Q: The target is an ATP-dependent DNA ligase family protein from an unclassified Streptomyces, possibly just one domain: MAQAAEVIPPVRPFASGVAYEQKFDGYRALVFTPATPGGRVLLQTRRGALDQGAFPDLVAAAEQLPAGLVLDGELLVWDAEAGALSFEGLQRRAAARTRSDPALAAKLPAFFVAFDLLQQGGRELLDLPYVERRARLEALFTDHALTAPWTLCPMTTDPAQAREWLDSWTDVSGVEGIVRAS

The starting minibinder has 94 residues: GEATATIEVAGFLWEFTAEYDADDGELEYMLEPIEDLEDVSDEEFLEILDTLVMRSEFDEDENRFRVRIHLGGEEYEIDLDVENMSDPEVRTVR

A model of the two together, with the target as the first chain:
């Protein structure tokens, strides 16, 4: 089930240093990998109410990531039967909380689209420009050959390409539009 | 802006929460159970959740979102004024 795209950016280029990223229909979330052995993965949504217990499949995948990361991104759910991203599926997973069983997670698997890297190796990165944080995020995906459920959010600094993305992606299930990052 | 509302459906008390981000024009909303009002099994609960459908529409003239929630054979509408998110308007439609 696709959601309607929102038209956010203007047709003209933004100020210098602006980046455009795909907007997905999901929950904004942070994934924390532990800094030390035996630590816990944390999954935190904007509200703070949705916890790692609701998405054990994503937590298990996060346990395989390098230590000391904080990923900022969008939590999504794939409807395996429909073959598409499903916001309703995401909401059902979240509402089930700890009452879900493995069959629900298999039917509606969780994915994470990362668009920023806030901490790496225990070091806070927000004192760095976005461009540098993005470069580290891209290197993380390449160096560790990250695959599903991890996805690197597509990004461009070219307003013309952002316009092409908006025009073509508004017809794609699960893609809501584009957003500006600076 | 943030909104919360409570609805009672299918033997549960549910909390609706929503957040509007004016920078990207996006409404993020979710529904979660906060209290069992009846004694239901986990299997019955998941069957109720299988009926959940939530959709939002934006009214540009009134600068408001309308979220429609179908759950357990019941329907609710929640109107959210982006200028006054703390006062959601809840209605049963059925």
């Amino acid at each position: 089930m696709a959601q309607a795209a929102e038209v956010i950016p203007p047709v003209r280029p933004f100020a210098s240093g602006v980046a455009y990223e795909q907007k997905f229909d999901g929950y904004r979330a942070l994934v924390f990998t532990p800094a030390t052995p035996g630590g816990r993965v944390l999954l935190q949504t904007r509200r703070g109410a949705l916890d790692q217990g609701a998405f054990p499949d994503l937590v298990a995948a996060a346990e395989q990531l390098p230590a000391g990361l904080v990923l900022d991104g969008e939590l999504l759910v794939w409807d395996a039967e429909a073959g598409a991203l499903s916001f309703e599926g995401l909401q059902r997973r979240a509402a089930a909380r700890t009452r879900s069983d493995p069959a629900l997670a298999a039917k509606l698997p969780a994915f994470f689209v990362a668009f920023d890297l806030l901490q790496q190796g225990g070091r806070e990165l927000l004192d760095l420009p976005y461009v540098e944080r993005r470069a580290r995020l891209e290197a993380l995906f390449t160096d560790h050959a990250l695959t599903a459920p991890w996805t690197l959010c597509p990004m461009t600094t070219d307003p013309a390409q952002a316009r092409e993305w908006l025009d073509s992606w508004t017809d794609v299930s699960g893609v809501e539009g584009i957003v500006r990052a600076s | 802006g943030e909104a919360t509302a409570t609805i009672e459906v299918a033997g549960f008390l549910w909390e609706f929460t929503a957040e509007y981000d004016a920078d990207d024009g996006e409404l993020e909303y979710m529904l979660e159970p906060i209290e069992d009002l009846e004694d239901v099994s986990d299997e019955e609960f998941l069957e109720i959740l299988d009926t959940l459908v939530m959709r939002s529409e934006f009214d540009e003239d009134e600068n408001r979102f309308r979220v429609r929630i179908h759950l357990g054979g019941e329907e609710y509408e929640i109107d959210l004024d982006v200028e006054n998110m703390s006062d959601p308007e809840v209605r049963t439609v059925r």

Where do they meet?

A: At an arginine-rich site. Binder strands 2 and 3 lie against target Y27, R46, R47 and R97, while binder helix 1 meets target R92, A95, A96 and R99. All structures and binding changes here are predicted, not measured.

Q: With that as the baseline, would the binder bind better or worse after E15->D + M30->S + F45->Q + D50->E?

A: Far worse, the prediction says, with no reliable placement on the target. In the baseline, M30 rests on target Y27 and R47, F45 covers target A96 and R99, and D50 pairs with target R92. Losing two hydrophobic side chains may be the cost, but neither substitution is isolated.

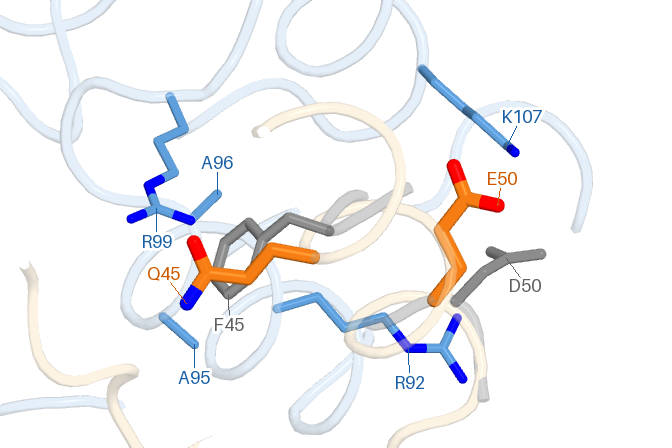
D50->E and F45->Q overlaid on the baseline pose near target R92, A96 and R99, with old side chains gray, new ones orange and target residues blue. Only one of the repeated predictions is pictured each time, with dashes for its possible hydrogen bonds; the text counts only contacts that most of the models share.

Q: How would you describe the impact of E26->P + P33->E + D50->G?

A: Negligible, as modelled. P26 still touches target K23, and E33 trades proline's packing for a backbone hydrogen bond with target A95. G50 loses the salt bridge to target R92 but keeps the backbone bond.

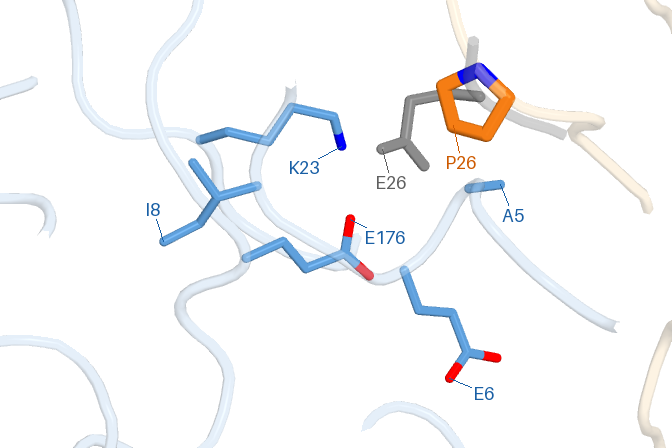
E26->P near target K23 and E176.

Q: True or false: S56->A strengthens binding.

A: True, predicted binding improves, and this becomes the baseline. Neither side chain at this strand 4 position holds a target contact. The binder shifts its pose, but the contacts don't explain the gain.

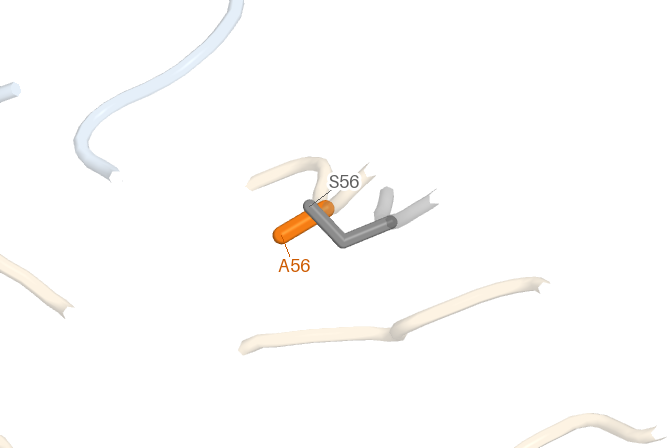
S56->A, with no target residue close enough to draw.

Q: Better or worse after E28->Q + E32->Q + F45->N + E60->P?

A: Better, by prediction, so all four carry forward. Q28 keeps its hydrogen bond to the backbone of target R28 and now packs against that residue too. Q32 exchanges a salt bridge with target R97 for contact with target L50. N45 leaves target A96 and R99 for target R97 and S100, while loop residue P60 makes no stable contact. The pose moves again, and no single substitution can take the credit.

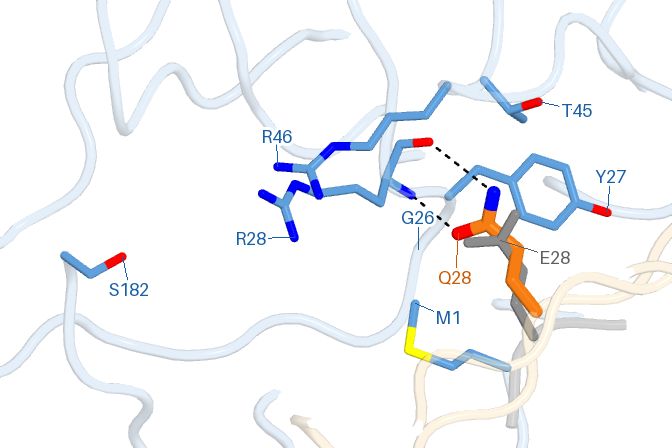
E28->Q near target Y27, R28 and R46.

Q: What is the impact of E2->V?

A: Negligible, in the model. This strand 1 position loses its salt bridge to target R47, but valine still leans on the arginine, which may compensate.

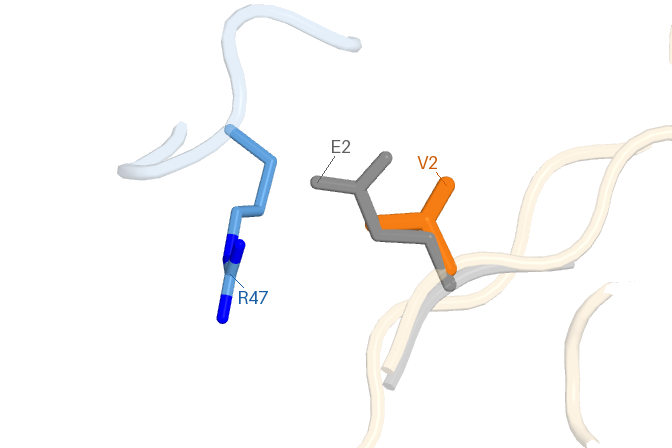
E2->V beside target R47.

Q: True or false: P33->Y + N45->F + F58->Y strengthens binding.

A: True, computed binding improves, giving a new baseline. Unlike proline, tyrosine has a backbone NH to donate. Y33 hydrogen-bonds through its backbone to target A95 and R97, and also bonds to and packs against target R99. The restored F45 again covers target A96 and R99, while Y58 has no lasting contact. Positions 33 and 45 are plausible contributors, though neither is isolated.

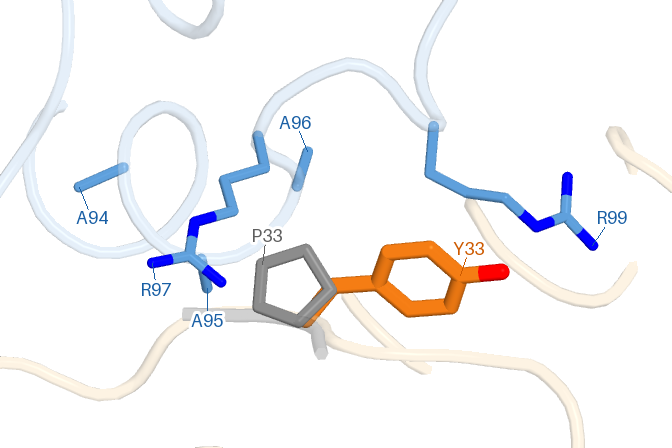
P33->Y near target A95, R97 and R99.

Q: Would binding be better or worse after I34->V?

A: Neither, it is expected to be similar. Both residues only graze target R97 from strand 3, so the extra carbon probably contributes little.

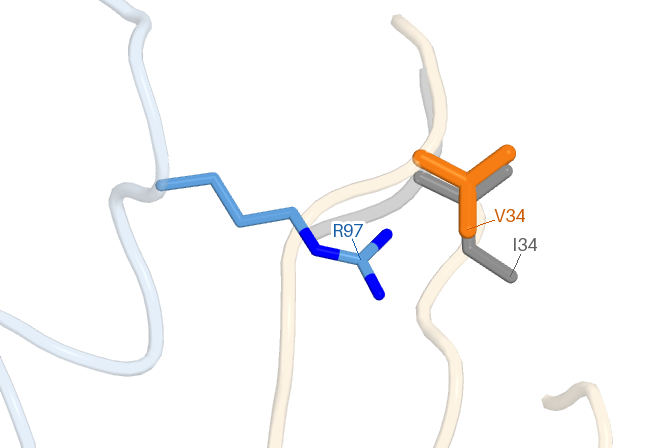
I34->V beside target R97.

Q: How would you describe the effect of F12->H + E19->M + E26->R?

A: Negative, going by the prediction. M19 loses glutamate's hydrogen bond to target T45. R26 turns a salt bridge with target K23 into a meeting of like charges, which its new bonds to target E74 and G26 may not offset. Position 12 only brushes target R99 either way.

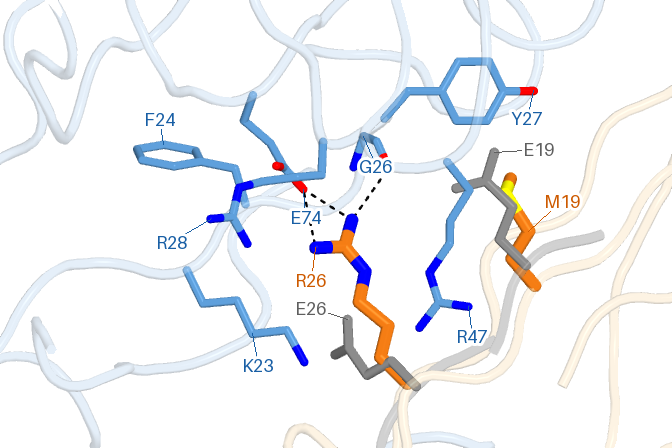
E26->R and E19->M near target K23, R47 and E74.

Q: True or false: E2->V strengthens binding on the current baseline.

A: False; predicted binding is essentially unchanged. Packing against target R47 replaces the salt bridge, suggesting again that this charge is dispensable.

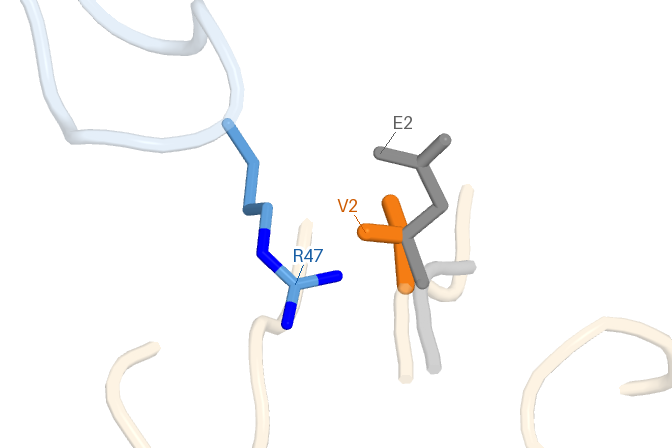
E2->V next to target R47.

Q: Better or worse after D36->Q + F45->Q + D50->Y + M54->Q?

A: Much worse, as computed, and no dependable complex emerges. The design removes the salt bridges from D36 to target R99 and from D50 to target R92, along with the F45 ring. M54 hardly reaches target Q91, so the other three seem likelier causes.

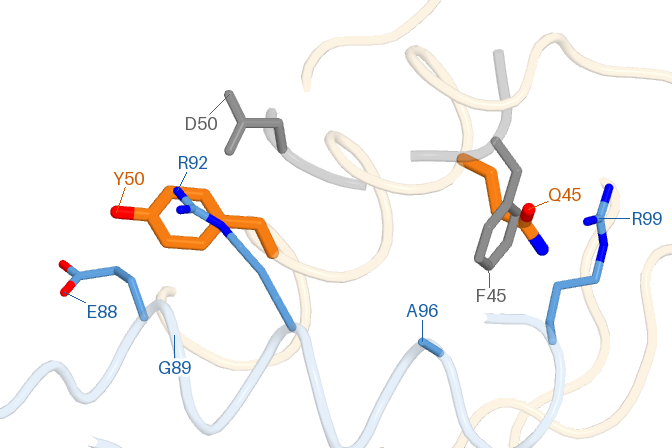
D50->Y and F45->Q overlaid on the baseline pose near target R92, A96 and R99.

Q: What impact does E2->M + F12->M + L31->F + Q32->I have?

A: A strongly negative one, the model suggests, leaving the pose uncertain. In baseline strand 3, L31 bonds backbone to backbone with target A95, and Q32 bonds to the backbone of target L50. Isoleucine cannot make that side-chain bond, and phenylalanine might disturb the strand, but the cause is unresolved.

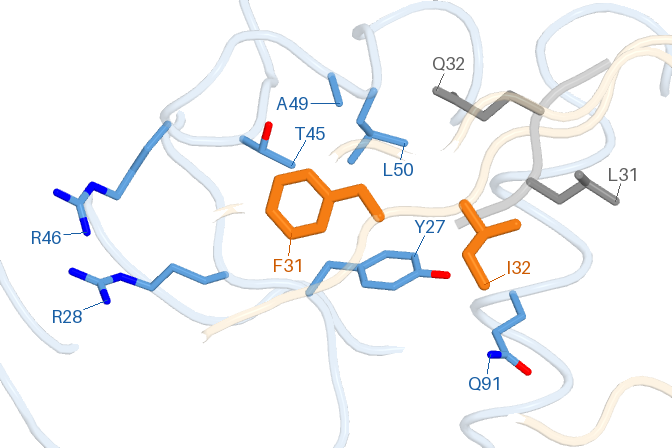
Q32->I and L31->F overlaid on the baseline pose near target Y27, L50 and Q91.

Q: True or false: G72->A strengthens binding.

A: False; modelled binding stays about level. This loop position has no persistent target contact before or after.

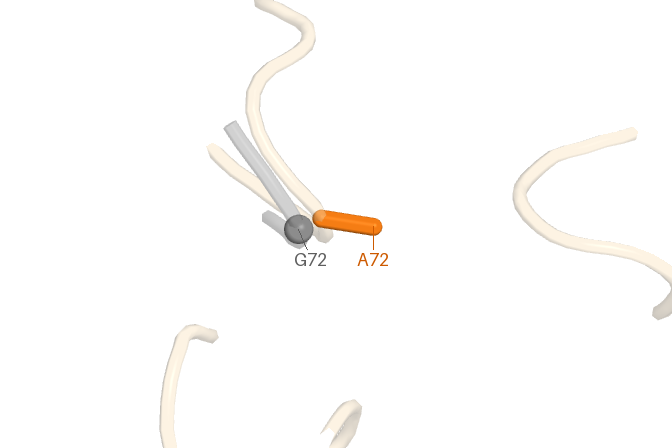
G72->A, with no target residue within drawing range.

Q: Would the binder do better or worse with G1->Q + Y29->P + Y33->D?

A: Far worse, by prediction, without a credible pose. Y29 bonds through its backbone to target Y27, and proline may distort that strand. D33 also gives up the ring lying against target R99. Glutamate is tolerated at 33 in an earlier design, so negative charge alone is a doubtful explanation.

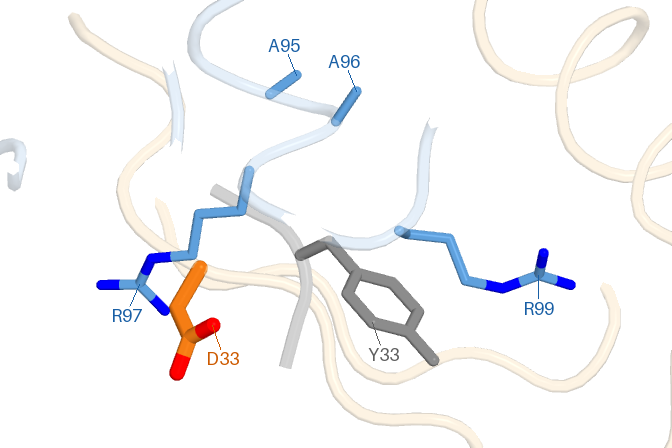
Y33->D overlaid on the baseline pose near target A95, R97 and R99.

Q: How would you describe the impact of Q32->W + D42->E + F45->I?

A: Strongly negative, as predicted. W32 touches target A49, L50, A94 and R97 but loses glutamine's hydrogen bond. In helix 1, E42 loses the salt bridge to target R99 and sits near the like-charged target D101, while I45 no longer reaches target A96. The added packing apparently cannot repay these losses.

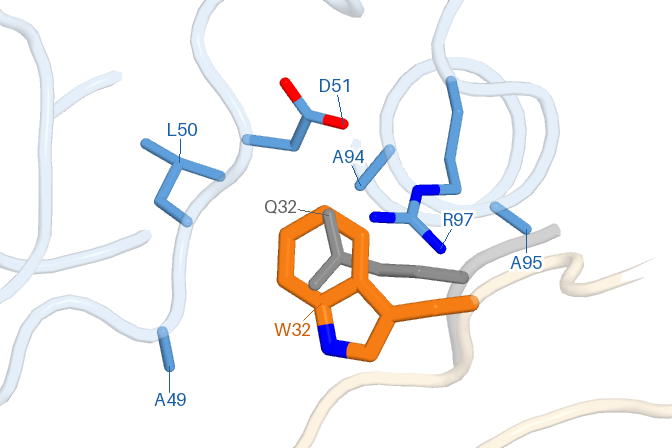
Q32->W near target A49, L50, A94 and R97.

Q: True or false: S41->Y strengthens binding.

A: False; predicted binding gets much weaker, and no trustworthy pose remains. S41, in the loop before helix 1, only skims target R99, so its contacts don't explain the drop. A bulky ring might crowd that region or reshape the loop.

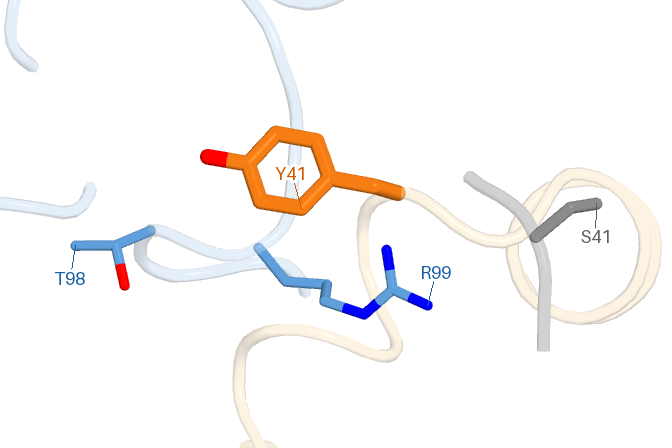
S41->Y overlaid on the baseline pose near target T98 and R99.

Q: Better or worse after E2->K + F12->S + E19->M + D23->N?

A: Worse, according to the model. K2 loses contact with target R47, S12 no longer reaches target R99, and N23 stays out of contact. M19 packs against target R47 and A49 but lacks the bond to target T45. Both designs containing M19 fall back, hinting that this bond is useful, though both carry other substitutions.

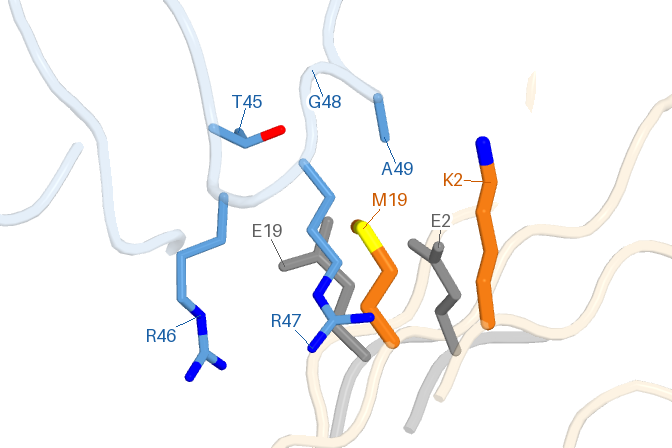
E19->M and E2->K near target T45, R47 and A49.

Q: What is the effect of L37->P?

A: Negligible, as computed. Neither residue steadily engages the target, and a loop probably accommodates proline more readily than a strand does.

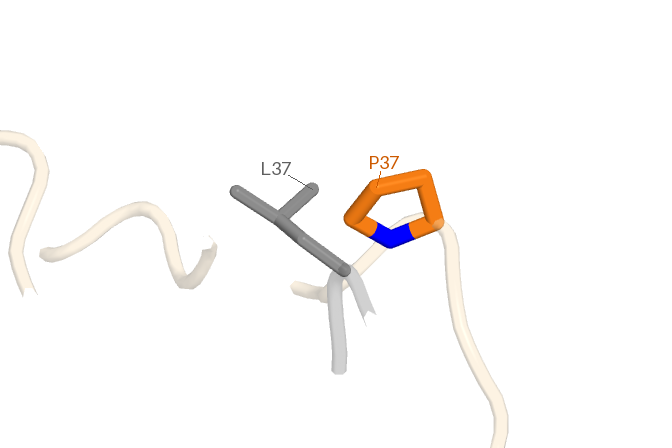
L37->P, with no target residue near enough to show.

Q: True or false: L31->A + Q32->M + Y33->M + F45->L strengthens binding.

A: False; binding is expected to be far weaker, and the binder cannot be placed reliably. The methionines lack the polar groups that Q32 and Y33 offer target L50 and R99, and both rings packed against target R99 disappear. Any of these, or the smaller A31, could contribute.

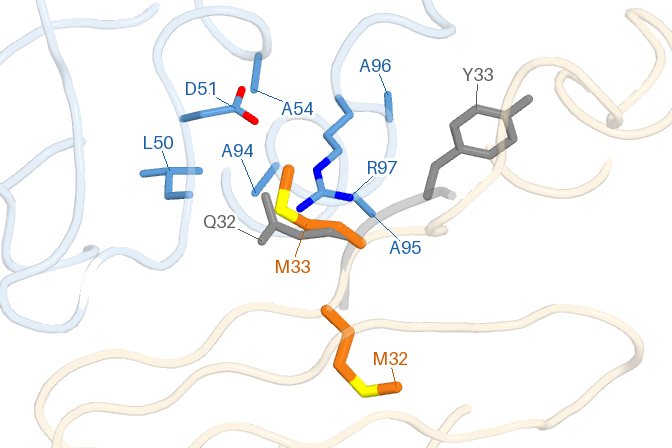
Y33->M and Q32->M overlaid on the baseline pose near target L50, A95 and R97.

Q: Which design comes out best overall?

A: The one carrying E28->Q + E32->Q + P33->Y + S56->A + F58->Y + E60->P, with F45 restored. Its interface is confidently modelled, and its predicted binding is far better than at the start: GEATATIEVAGFLWEFTAEYDADDGELQYMLQYIEDLEDVSDEEFLEILDTLVMRAEYDPDENRFRVRIHLGGEEYEIDLDVENMSDPEVRTVR

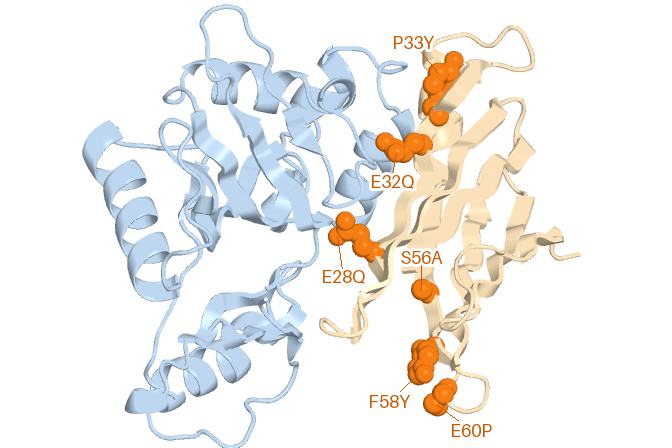
The final complex, with the target pale blue, the binder pale orange and side chains that differ from the start as orange spheres.

Q: What does this target want from a binder?

A: The predictions favor a strand 3 whose backbone bonds to target Y27 and A95 through positions 29, 31 and 33. Glutamines at 28 and 32 bond to the target's backbone, and the hydrophobic M30 lies on target Y27 and L50. Nonpolar W14, L49 and L52 cover the target helix from Q91 to A96.

Around target R99, they favor the aromatic Y33 and F45 with the acidic D36 and D42, although an improved design with N45 suggests that ring is not indispensable. Elsewhere, acids meet basic residues, E26 at target K23 and D50 at target R92, and E19 supplies a polar partner for target T45. Not every salt bridge seems needed, since designs with V2 or G50 hold level.

The predictions argue against tyrosine at 41, the only substitution that is harmful when tried alone. Less certainly, because these come in combinations, they disfavor proline at 29, positive charge at 2 or 26, hydrophobic replacements at 19 or 32, and removing several partners of target R99 at once.